Client: The target is putative MSV199 domain-containing protein 146R from Invertebrate iridescent virus 6.

Target: MRKGYIYVIENNFDNHVYIGSTVDSLENRFRRHKADALKRPSCLFHTYMKKHGVDNFVIKLLKEVEIISILDLHLLEQNFIKDYGTLNTLHGKLKNLEINDKPTNVVLSKQTPFFTTIEPNIVKTEDVLKEITTNPSISLKELIDIFIEEEQNFGTILNEMTCQHKIYISKKLLKWIGYEGDYKKQRDSFKKLLKRHNIDFEELKSNDIECENYPEIKVDMANLSNGVISQSKWLILNIYNFKYI

Starting minibinder: SKKSLEYKKKYEKFLDVMLIYAEYTDDEDQIKFLKKKRKKIKSGKISDDDVRLEKFKALPIVIEDDNQ

Predicted complex (target, then binder):
């Protein structure tokens, strides 16, 4: 077993706090936070420290625990973030874990105004940064799925259409980029758009073995006649054909 | 048209999330690329097909992030 620490970083000008955990000393962890804020601010908290001056912040111990694994420390940290972390923006990703909530012996203010004003067409920077800082391993796909309601399951759909550096231009993808109506017409319109911009593409026949790399091709076949399927070509793009244009 | 405006707003939200992530990760090349795309869309001189293409051209950033 090893020791782990839950800490709070406070300031001298408002009630906002950052909750963190470490198996290192608080002094070493705090030094790294200040250095990151000055040199390479990578999260809401670092940006906040830089804006207000790193010397206006202090670190305090909230709890010392004996842990078997780092995961146990992170689960405990999430409980403190949930209750107190106003500068921690990613805490929502762990809400789906079943957590025994016993916040004990924490002296900080336990409440911030929970206010969600959702403008249908606006993504708030502070909300995105809160999500990122709460879950530092969050992917861009996961962020898109969280904040872009009309893109529900975007990450899952994208995984079903990609193989390494190639993407299948599926019915779902054409709808996502803004086409409506008949899939064949939209695919043909998209091909014209690609040709106009000199973007190379591949076309697979329905019996090509390479179709097995793209499970969504079978989904898109599902409601087509055998005659239509045999004449269809399935559009594949290499992402490097358009990445840097 | 109403559809064109709605589609453009959806793409602007997509770009905003990507730009916040790129700024958080301090990816200078992606920040420059995404700011350029955002300016192009906000100019209002881009057709619906061009907006569709620009949205599609942002996908490699997401795909490469997922691969590494």
């Amino acid at each position: 077993m090893r020791k782990g620490y839950i800490y709070v970083i406070e300031n001298n000008f408002d009630n906002h706090v950052y909750i963190g955990s470490t198996v290192d000393s608080l002094e070493n962890r705090f030094r790294r936070h200040k250095a990151d804020a000055l040199k390479r601010p990578s999260c809401l908290f670092h940006t906040y420290m830089k804006k207000h001056g790193v010397d206006n912040f202090v670190i305090k111990l909230l709890k010392e625990v004996e842990i078997i694994s780092i995961l146990d420390l992170h689960l405990l940290e999430q409980n403190f973030i949930k209750d107190y972390g106003t500068l921690n923006t990613l805490h929502g990703k762990l809400k789906n874990l079943e957590i025994n909530d016993k916040p004990t012996n924490v002296v900080l203010s336990k409440q911030t105004p929970f206010f969600t004003t959702i403008e249908p067409n606006i993504v708030k920077t502070e909300d995105v940064l809160k999500e990122i800082t709460t879950n530092p391993s969050i992917s861009l796909k996961e962020l898109i799925d969280i904040f872009i309601e009309e893109e529900q399951n975007f990450g899952t759909i994208l995984n079903e259409m990609t193989c390494q550096h190639k993407i299948y231009i599926s019915k779902k993808l054409l709808k996502w980029i803004g086409y409506e109506g008949d899939y064949k017409k939209q695919r043909d319109s998209f091909k014209k758009l690609l040709k106009r911009h000199n973007i190379d593409f591949e076309e697979l026949k329905s019996n090509d073995i390479e179709c097995e790399n793209y499970p969504e091709i079978k989904v898109d076949m599902a409601n087509l006649s055998n005659g239509v399927i045999s004449q269809s070509k399935w559009l594949i793009l290499n992402i490097y054909n358009f990445k840097y244009i | 048209s109403k559809k064109s405006l709605e589609y453009k707003k959806k793409y602007e939200k997509f770009l905003d999330v990507m730009l916040i992530y790129a700024e958080y990760t301090d990816d200078e090349d992606q920040i420059k690329f995404l700011k350029k795309k955002r300016k192009k869309i906000k100019s209002g001189k881009i057709s619906d097909d061009d907006v569709r293409l620009e949205k599609f051209k942002a996908l490699p950033i997401v795909i490469e992030d997922d691969n590494q």

Consultant: All structures and binding outcomes here are computed predictions, not laboratory measurements.

Client: What does Tyr21Ile/Leu59Ser/Pro60Gln do to the binder?

Consultant: Tyr21 touches target Leu140 and Leu143, Leu59 meets target Phe154, Leu173 and Trp176, and Pro60 rests against target Ile239, Phe242 and Lys243. Predicted binding is far weaker, with no reliable pose. Polar side chains probably suit these greasy surfaces poorly, though no change is isolated.

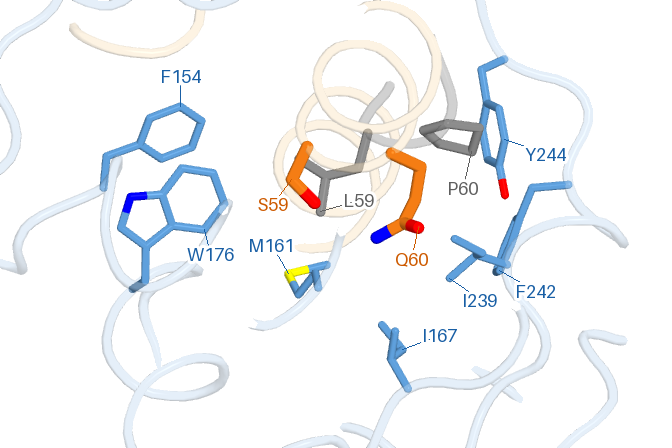
Pro60Gln and Leu59Ser (old side chains gray, new orange) with target Phe154, Trp176 and Phe242 (blue). Only one of the repeated predictions is pictured each time, with dashes for its possible hydrogen bonds; the discussion ignores those that don't recur across predictions.

Client: And Asn67Gly?

Consultant: Asn67 hydrogen-bonds to the backbone of target Gln164. The change is predicted to weaken binding, and the pose becomes uncertain. Glycine may loosen the binder's tail.

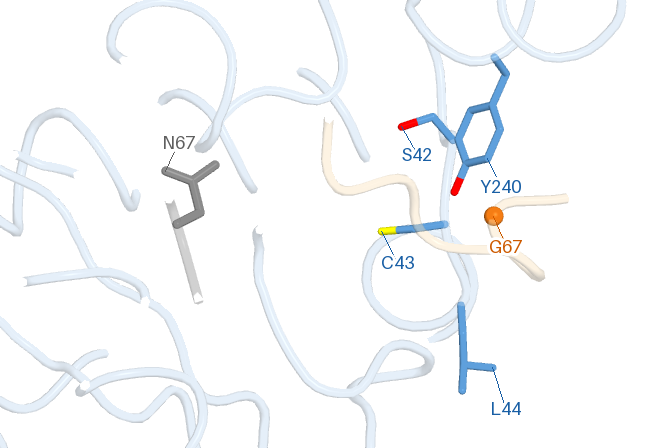
Asn67Gly with target Ser42, Cys43, Leu44 and Tyr240.

Client: What about Tyr21Val/Leu59Phe/Pro60Trp/Val62Asp?

Consultant: This revisits three positions and adds Val62, which touches target Leu140, Lys141, Ile144 and Leu158. The predicted effect is negative, with no dependable placement. Crowding by larger rings or burial of aspartate could contribute.

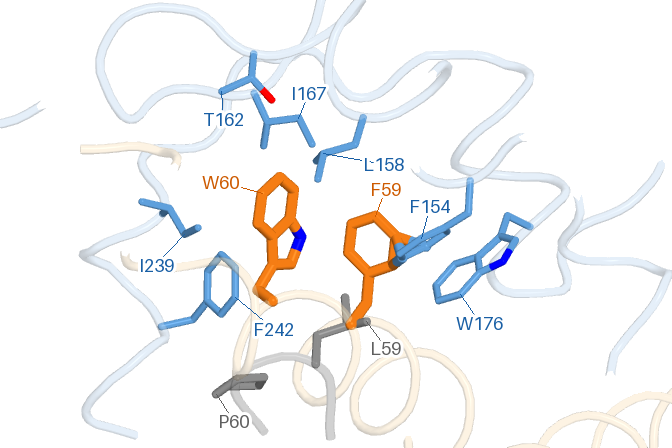
Pro60Trp and Leu59Phe with target Phe154, Trp176, Ile239 and Phe242.

Client: How does Ile61Val fare?

Consultant: Ile61, in the third helix, only grazes target Leu140. Valine is expected to reduce affinity. No trustworthy pose emerges, and the contacts don't explain the loss.

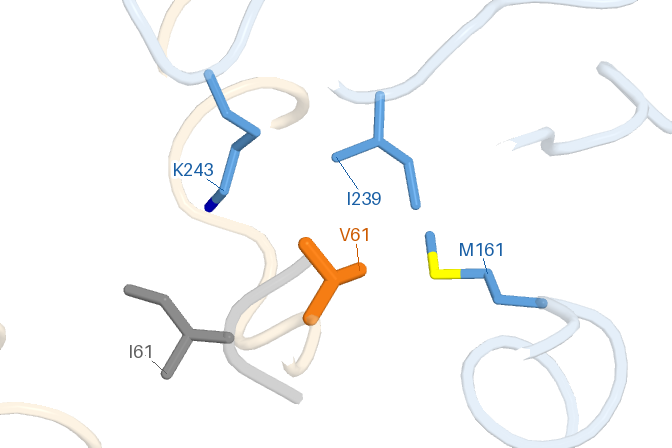
Ile61Val with target Met161, Ile239 and Lys243.

Client: And Ala58Gly?

Consultant: Ala58 has no lasting target contact. The change is predicted to be damaging and leaves the pose unresolved. Glycine's flexibility may destabilize the third helix.

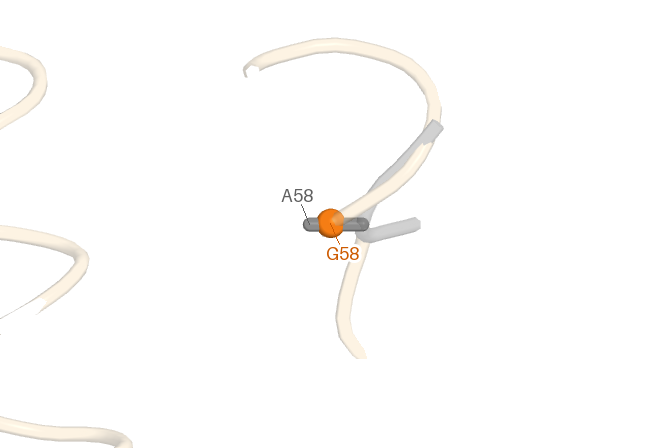
Ala58Gly, with no target residue close enough to draw.

Client: What happens with Tyr7Leu/Phe33Tyr/Lys55Met/Leu59Met?

Consultant: Tyr7 touches target Ile177 and Gly178, while Phe33 has no steady partner. Lys55 forms a salt bridge with target Glu151 and, like Leu59, contacts target Trp176. Predicted binding is far stronger, making this the current lead.

In a shifted pose, Met55 lies against target Trp176 and Ile177, and Met59 against target Phe154 and Leu173. Leu7 makes only glancing contact, and Tyr33 nothing steady. Flexible, nonpolar methionines plausibly fit this patch, but the four changes share the credit.

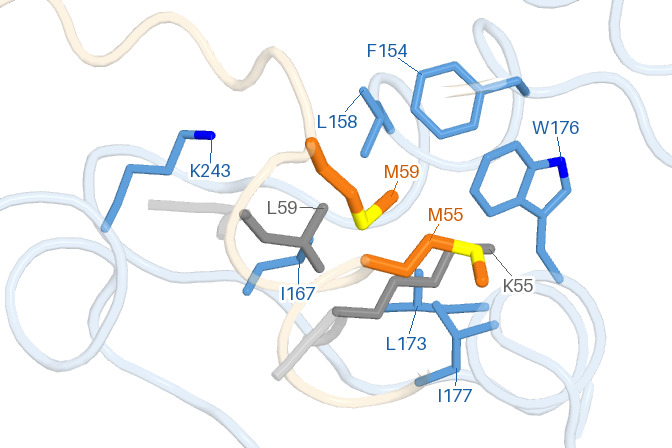
Leu59Met and Lys55Met with target Phe154, Leu173, Trp176 and Ile177.

Client: What about Lys8Arg/Asp29Ser/Gln30Leu?

Consultant: These residues, in the first two helices, make no consistent target contact. The variant is expected to enhance affinity and becomes the current lead. The replacements also stay off the target, but binder Phe14 gains target Phe154, and binder Pro60 regains target Ile239 and Phe242. The benefit is presumably indirect.

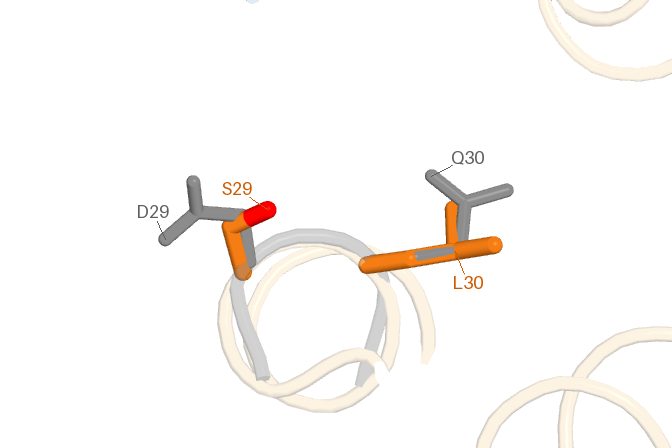
Asp29Ser and Gln30Leu, with no target residue in drawing range.

Client: And Ile46Lys/Asp65His?

Consultant: Ile46 sits in a loop without a regular partner, while Asp65 hydrogen-bonds to the backbone of target Leu140. Predicted binding is about the same, so neither change is kept. His65 merely brushes that leucine, suggesting the bond is dispensable.

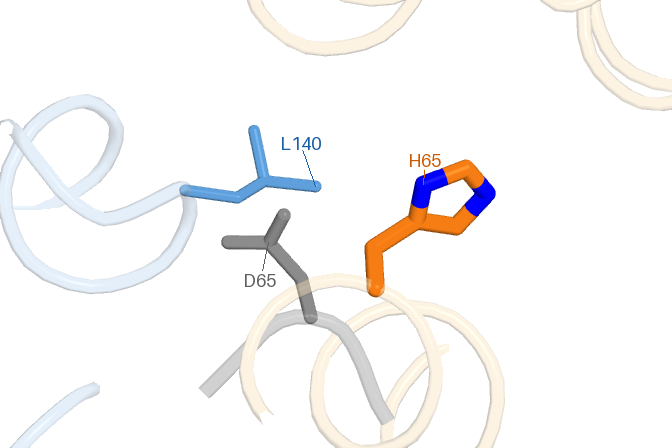
Asp65His with target Leu140.

Client: How about Lys39Arg/Ile61Val?

Consultant: Lys39, in the second helix, lacks steady contact, and Ile61 skims target Leu140. The pair is predicted to weaken binding. Val61 reaches target Ile239 and Tyr244, but binder Asp49 loses its salt bridge to target Arg196. Given its earlier result alone, valine is the likelier cause.

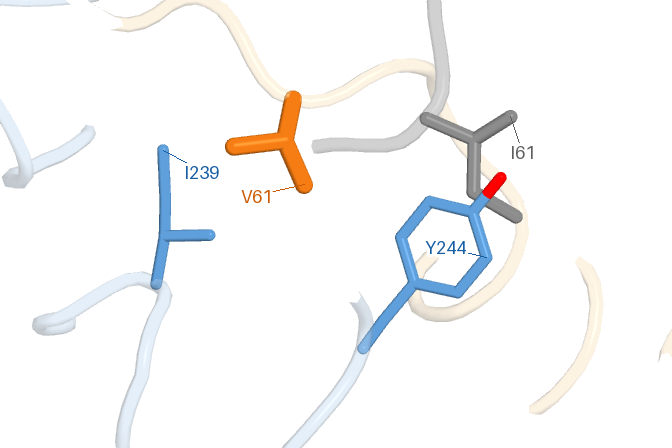
Ile61Val with target Ile239 and Tyr244.

Client: What does Ser4Phe do?

Consultant: Ser4, early in the first helix, has no stable target contact. The predicted effect is neutral, and the current lead stands. The pose shifts, but phenylalanine finds no partner either.

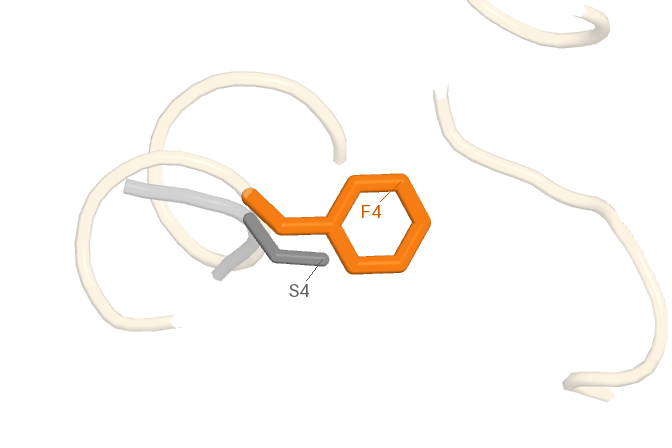
Ser4Phe, with no target residue near enough to show.

Client: And Arg52Phe/Leu53Ser/Met55Phe?

Consultant: Arg52 hydrogen-bonds to the backbone of target Gly178. Leu53 nestles against target Leu193, His197 and Ile199, and Met55 against target Trp176 and Ile177. The variant is predicted to be very damaging.

Phe52 finds hydrophobic partners, including target Phe190, but loses the backbone bond. Ser53 only hydrogen-bonds to target His197, and Phe55 leaves target Trp176. The new contacts apparently cannot replace those lost.

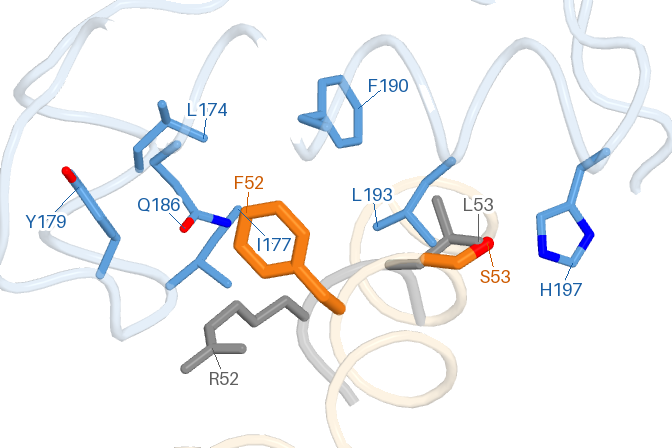
Arg52Phe and Leu53Ser with target Ile177, Phe190, Leu193 and His197.

Client: What about Pro60Ile?

Consultant: Pro60 now touches target Ile239, Tyr240, Phe242 and Lys243. The change is predicted to be advantageous and joins the current lead. Ile60 sits against target Ile239 and Phe242, and binder Met59 gains target Trp176. Isoleucine may offer a suitably sized hydrophobic group while restoring the backbone NH that proline lacks. Glutamine and tryptophan also restore it, but came with other changes and may be too polar or bulky.

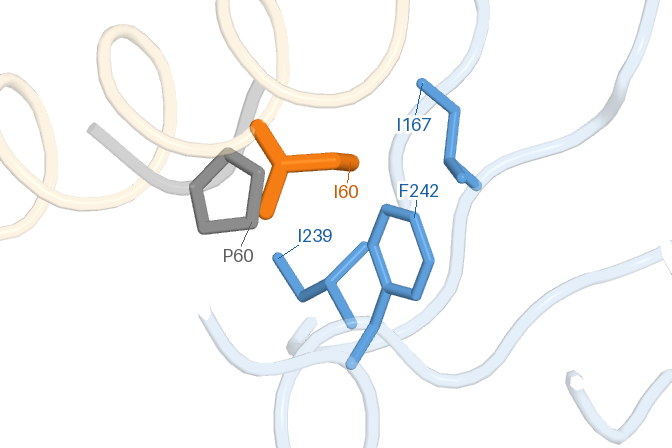
Pro60Ile with target Ile167, Ile239 and Phe242.

Client: And Leu5Phe?

Consultant: Leu5, in the first helix, has no persistent target contact. Predicted binding is essentially unchanged, so leucine stays. Phe5 doesn't engage the target either, which may explain the indifference.

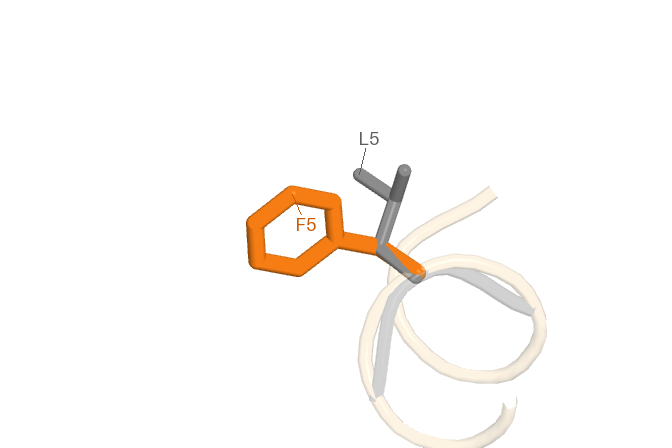
Leu5Phe, with no target residue in drawing range.

Client: How does Leu53Ile fare?

Consultant: Leu53 still touches target Leu193, His197 and Ile199. The change is predicted to be tolerated, without gain, and isn't kept. Ile53 retains those partners and adds target Phe190, so either aliphatic shape seems adequate.

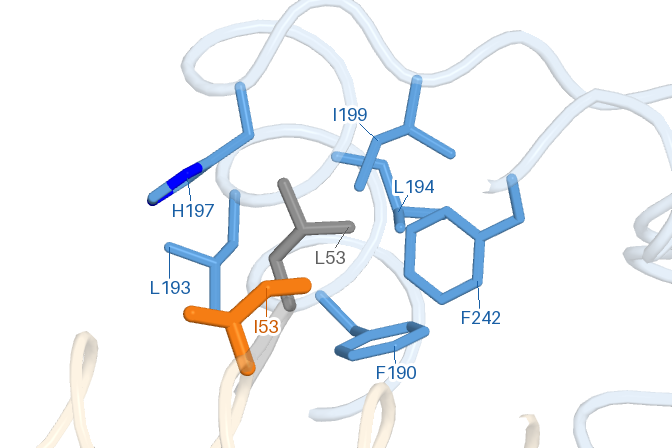
Leu53Ile with target Phe190, Leu193, His197 and Ile199.

Client: What happens with Phe14Arg/Met18Arg/Tyr24Met/Asp66Tyr?

Consultant: Phe14 contacts target Ile144, Ile148, Phe154 and Trp176. Met18 touches target Leu140, Tyr24 meets target Leu129 and Ile132, and Asp66 pairs with target Lys141. The variant is expected to reduce affinity sharply.

The binder adopts a different pose. Arg14 forms a salt bridge with target Glu151, while Arg18, Met24 and Tyr66 all switch partners. Putting two charges on the first helix's hydrophobic face probably disrupts its fit, though the other changes may contribute.

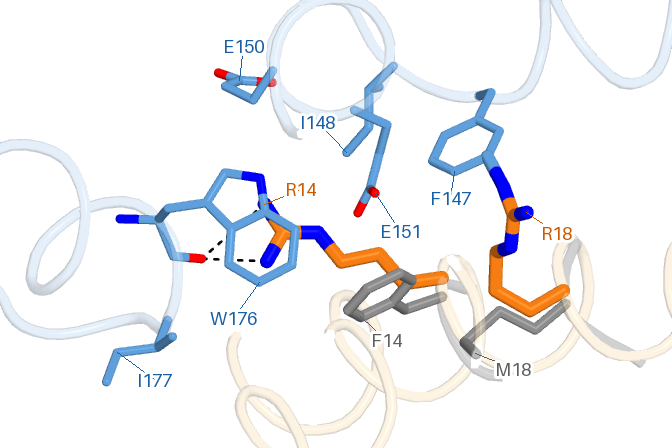
Phe14Arg and Met18Arg with target Phe147, Ile148, Glu151 and Trp176.

Client: And Tyr33Pro/Ile63Leu?

Consultant: Tyr33 now touches target Tyr244, and Ile63 contacts target Leu158 and Ile239. Predicted binding is slightly stronger, so this becomes the current lead. Pro33 meets target Ile245, Leu63 meets target Thr162, and binder Lys57 and Ile60 gain target Tyr244. Closer packing around the target chain's end may explain the small gain.

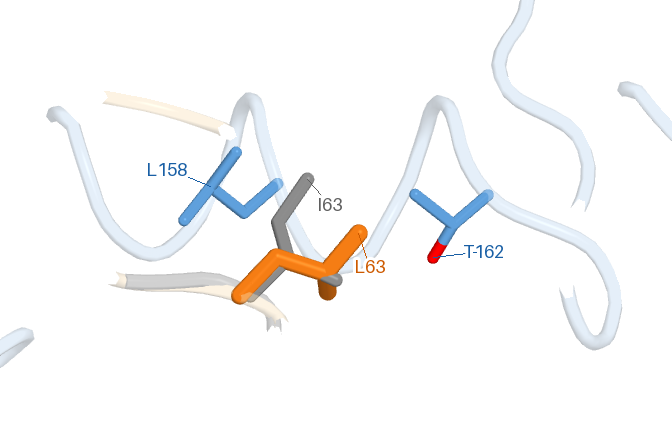
Ile63Leu with target Leu158 and Thr162.

Client: Which design comes out best overall?

Consultant: The one carrying Tyr7Leu/Lys8Arg/Asp29Ser/Gln30Leu/Phe33Pro/Lys55Met/Leu59Met/Pro60Ile/Ile63Leu. Its predicted binding is far stronger than the starting design's, with a confidently modelled interface.

Final design: SKKSLELRKKYEKFLDVMLIYAEYTDDESLIKPLKKKRKKIKSGKISDDDVRLEMFKAMIIVLEDDNQ

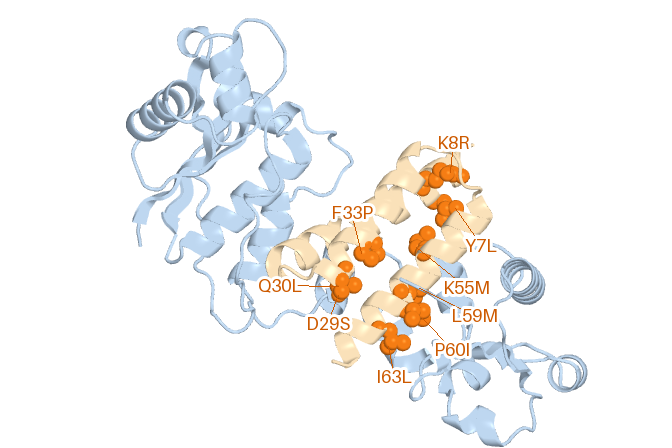
The final complex, with the target pale blue, the binder pale orange and side chains that differ from the start as orange spheres.

Client: So what does this target want from a binder?

Consultant: The predictions favor two helices with hydrophobic faces. On the binder's first helix, aromatic Phe14, Tyr21 and Tyr24 and nonpolar Val17, Met18 and Ile20 cover a target surface including Val123, Leu129, Leu140 and Ile144.

On the third helix, they favor leucine or isoleucine at 53, isoleucine at 60 and 61, and probably methionines at 55 and 59. Phe56, never varied, sits among target Ile169, Leu173, Phe190 and Phe242, while Val62 covers target Leu140 and Leu158. Around this core, binder Lys3, Lys10 and Asp66 form salt bridges with target Glu180, Glu150 and Lys141, respectively, and binder Arg52 bonds to the target's backbone.

The predictions argue against glycine at binder positions 58 and 67 and valine at 61. From combined changes only, they also disfavor charged or polar side chains at 14, 18, 53, 59, 60 and 62, and bulky rings at 52, 55, 59 and 60.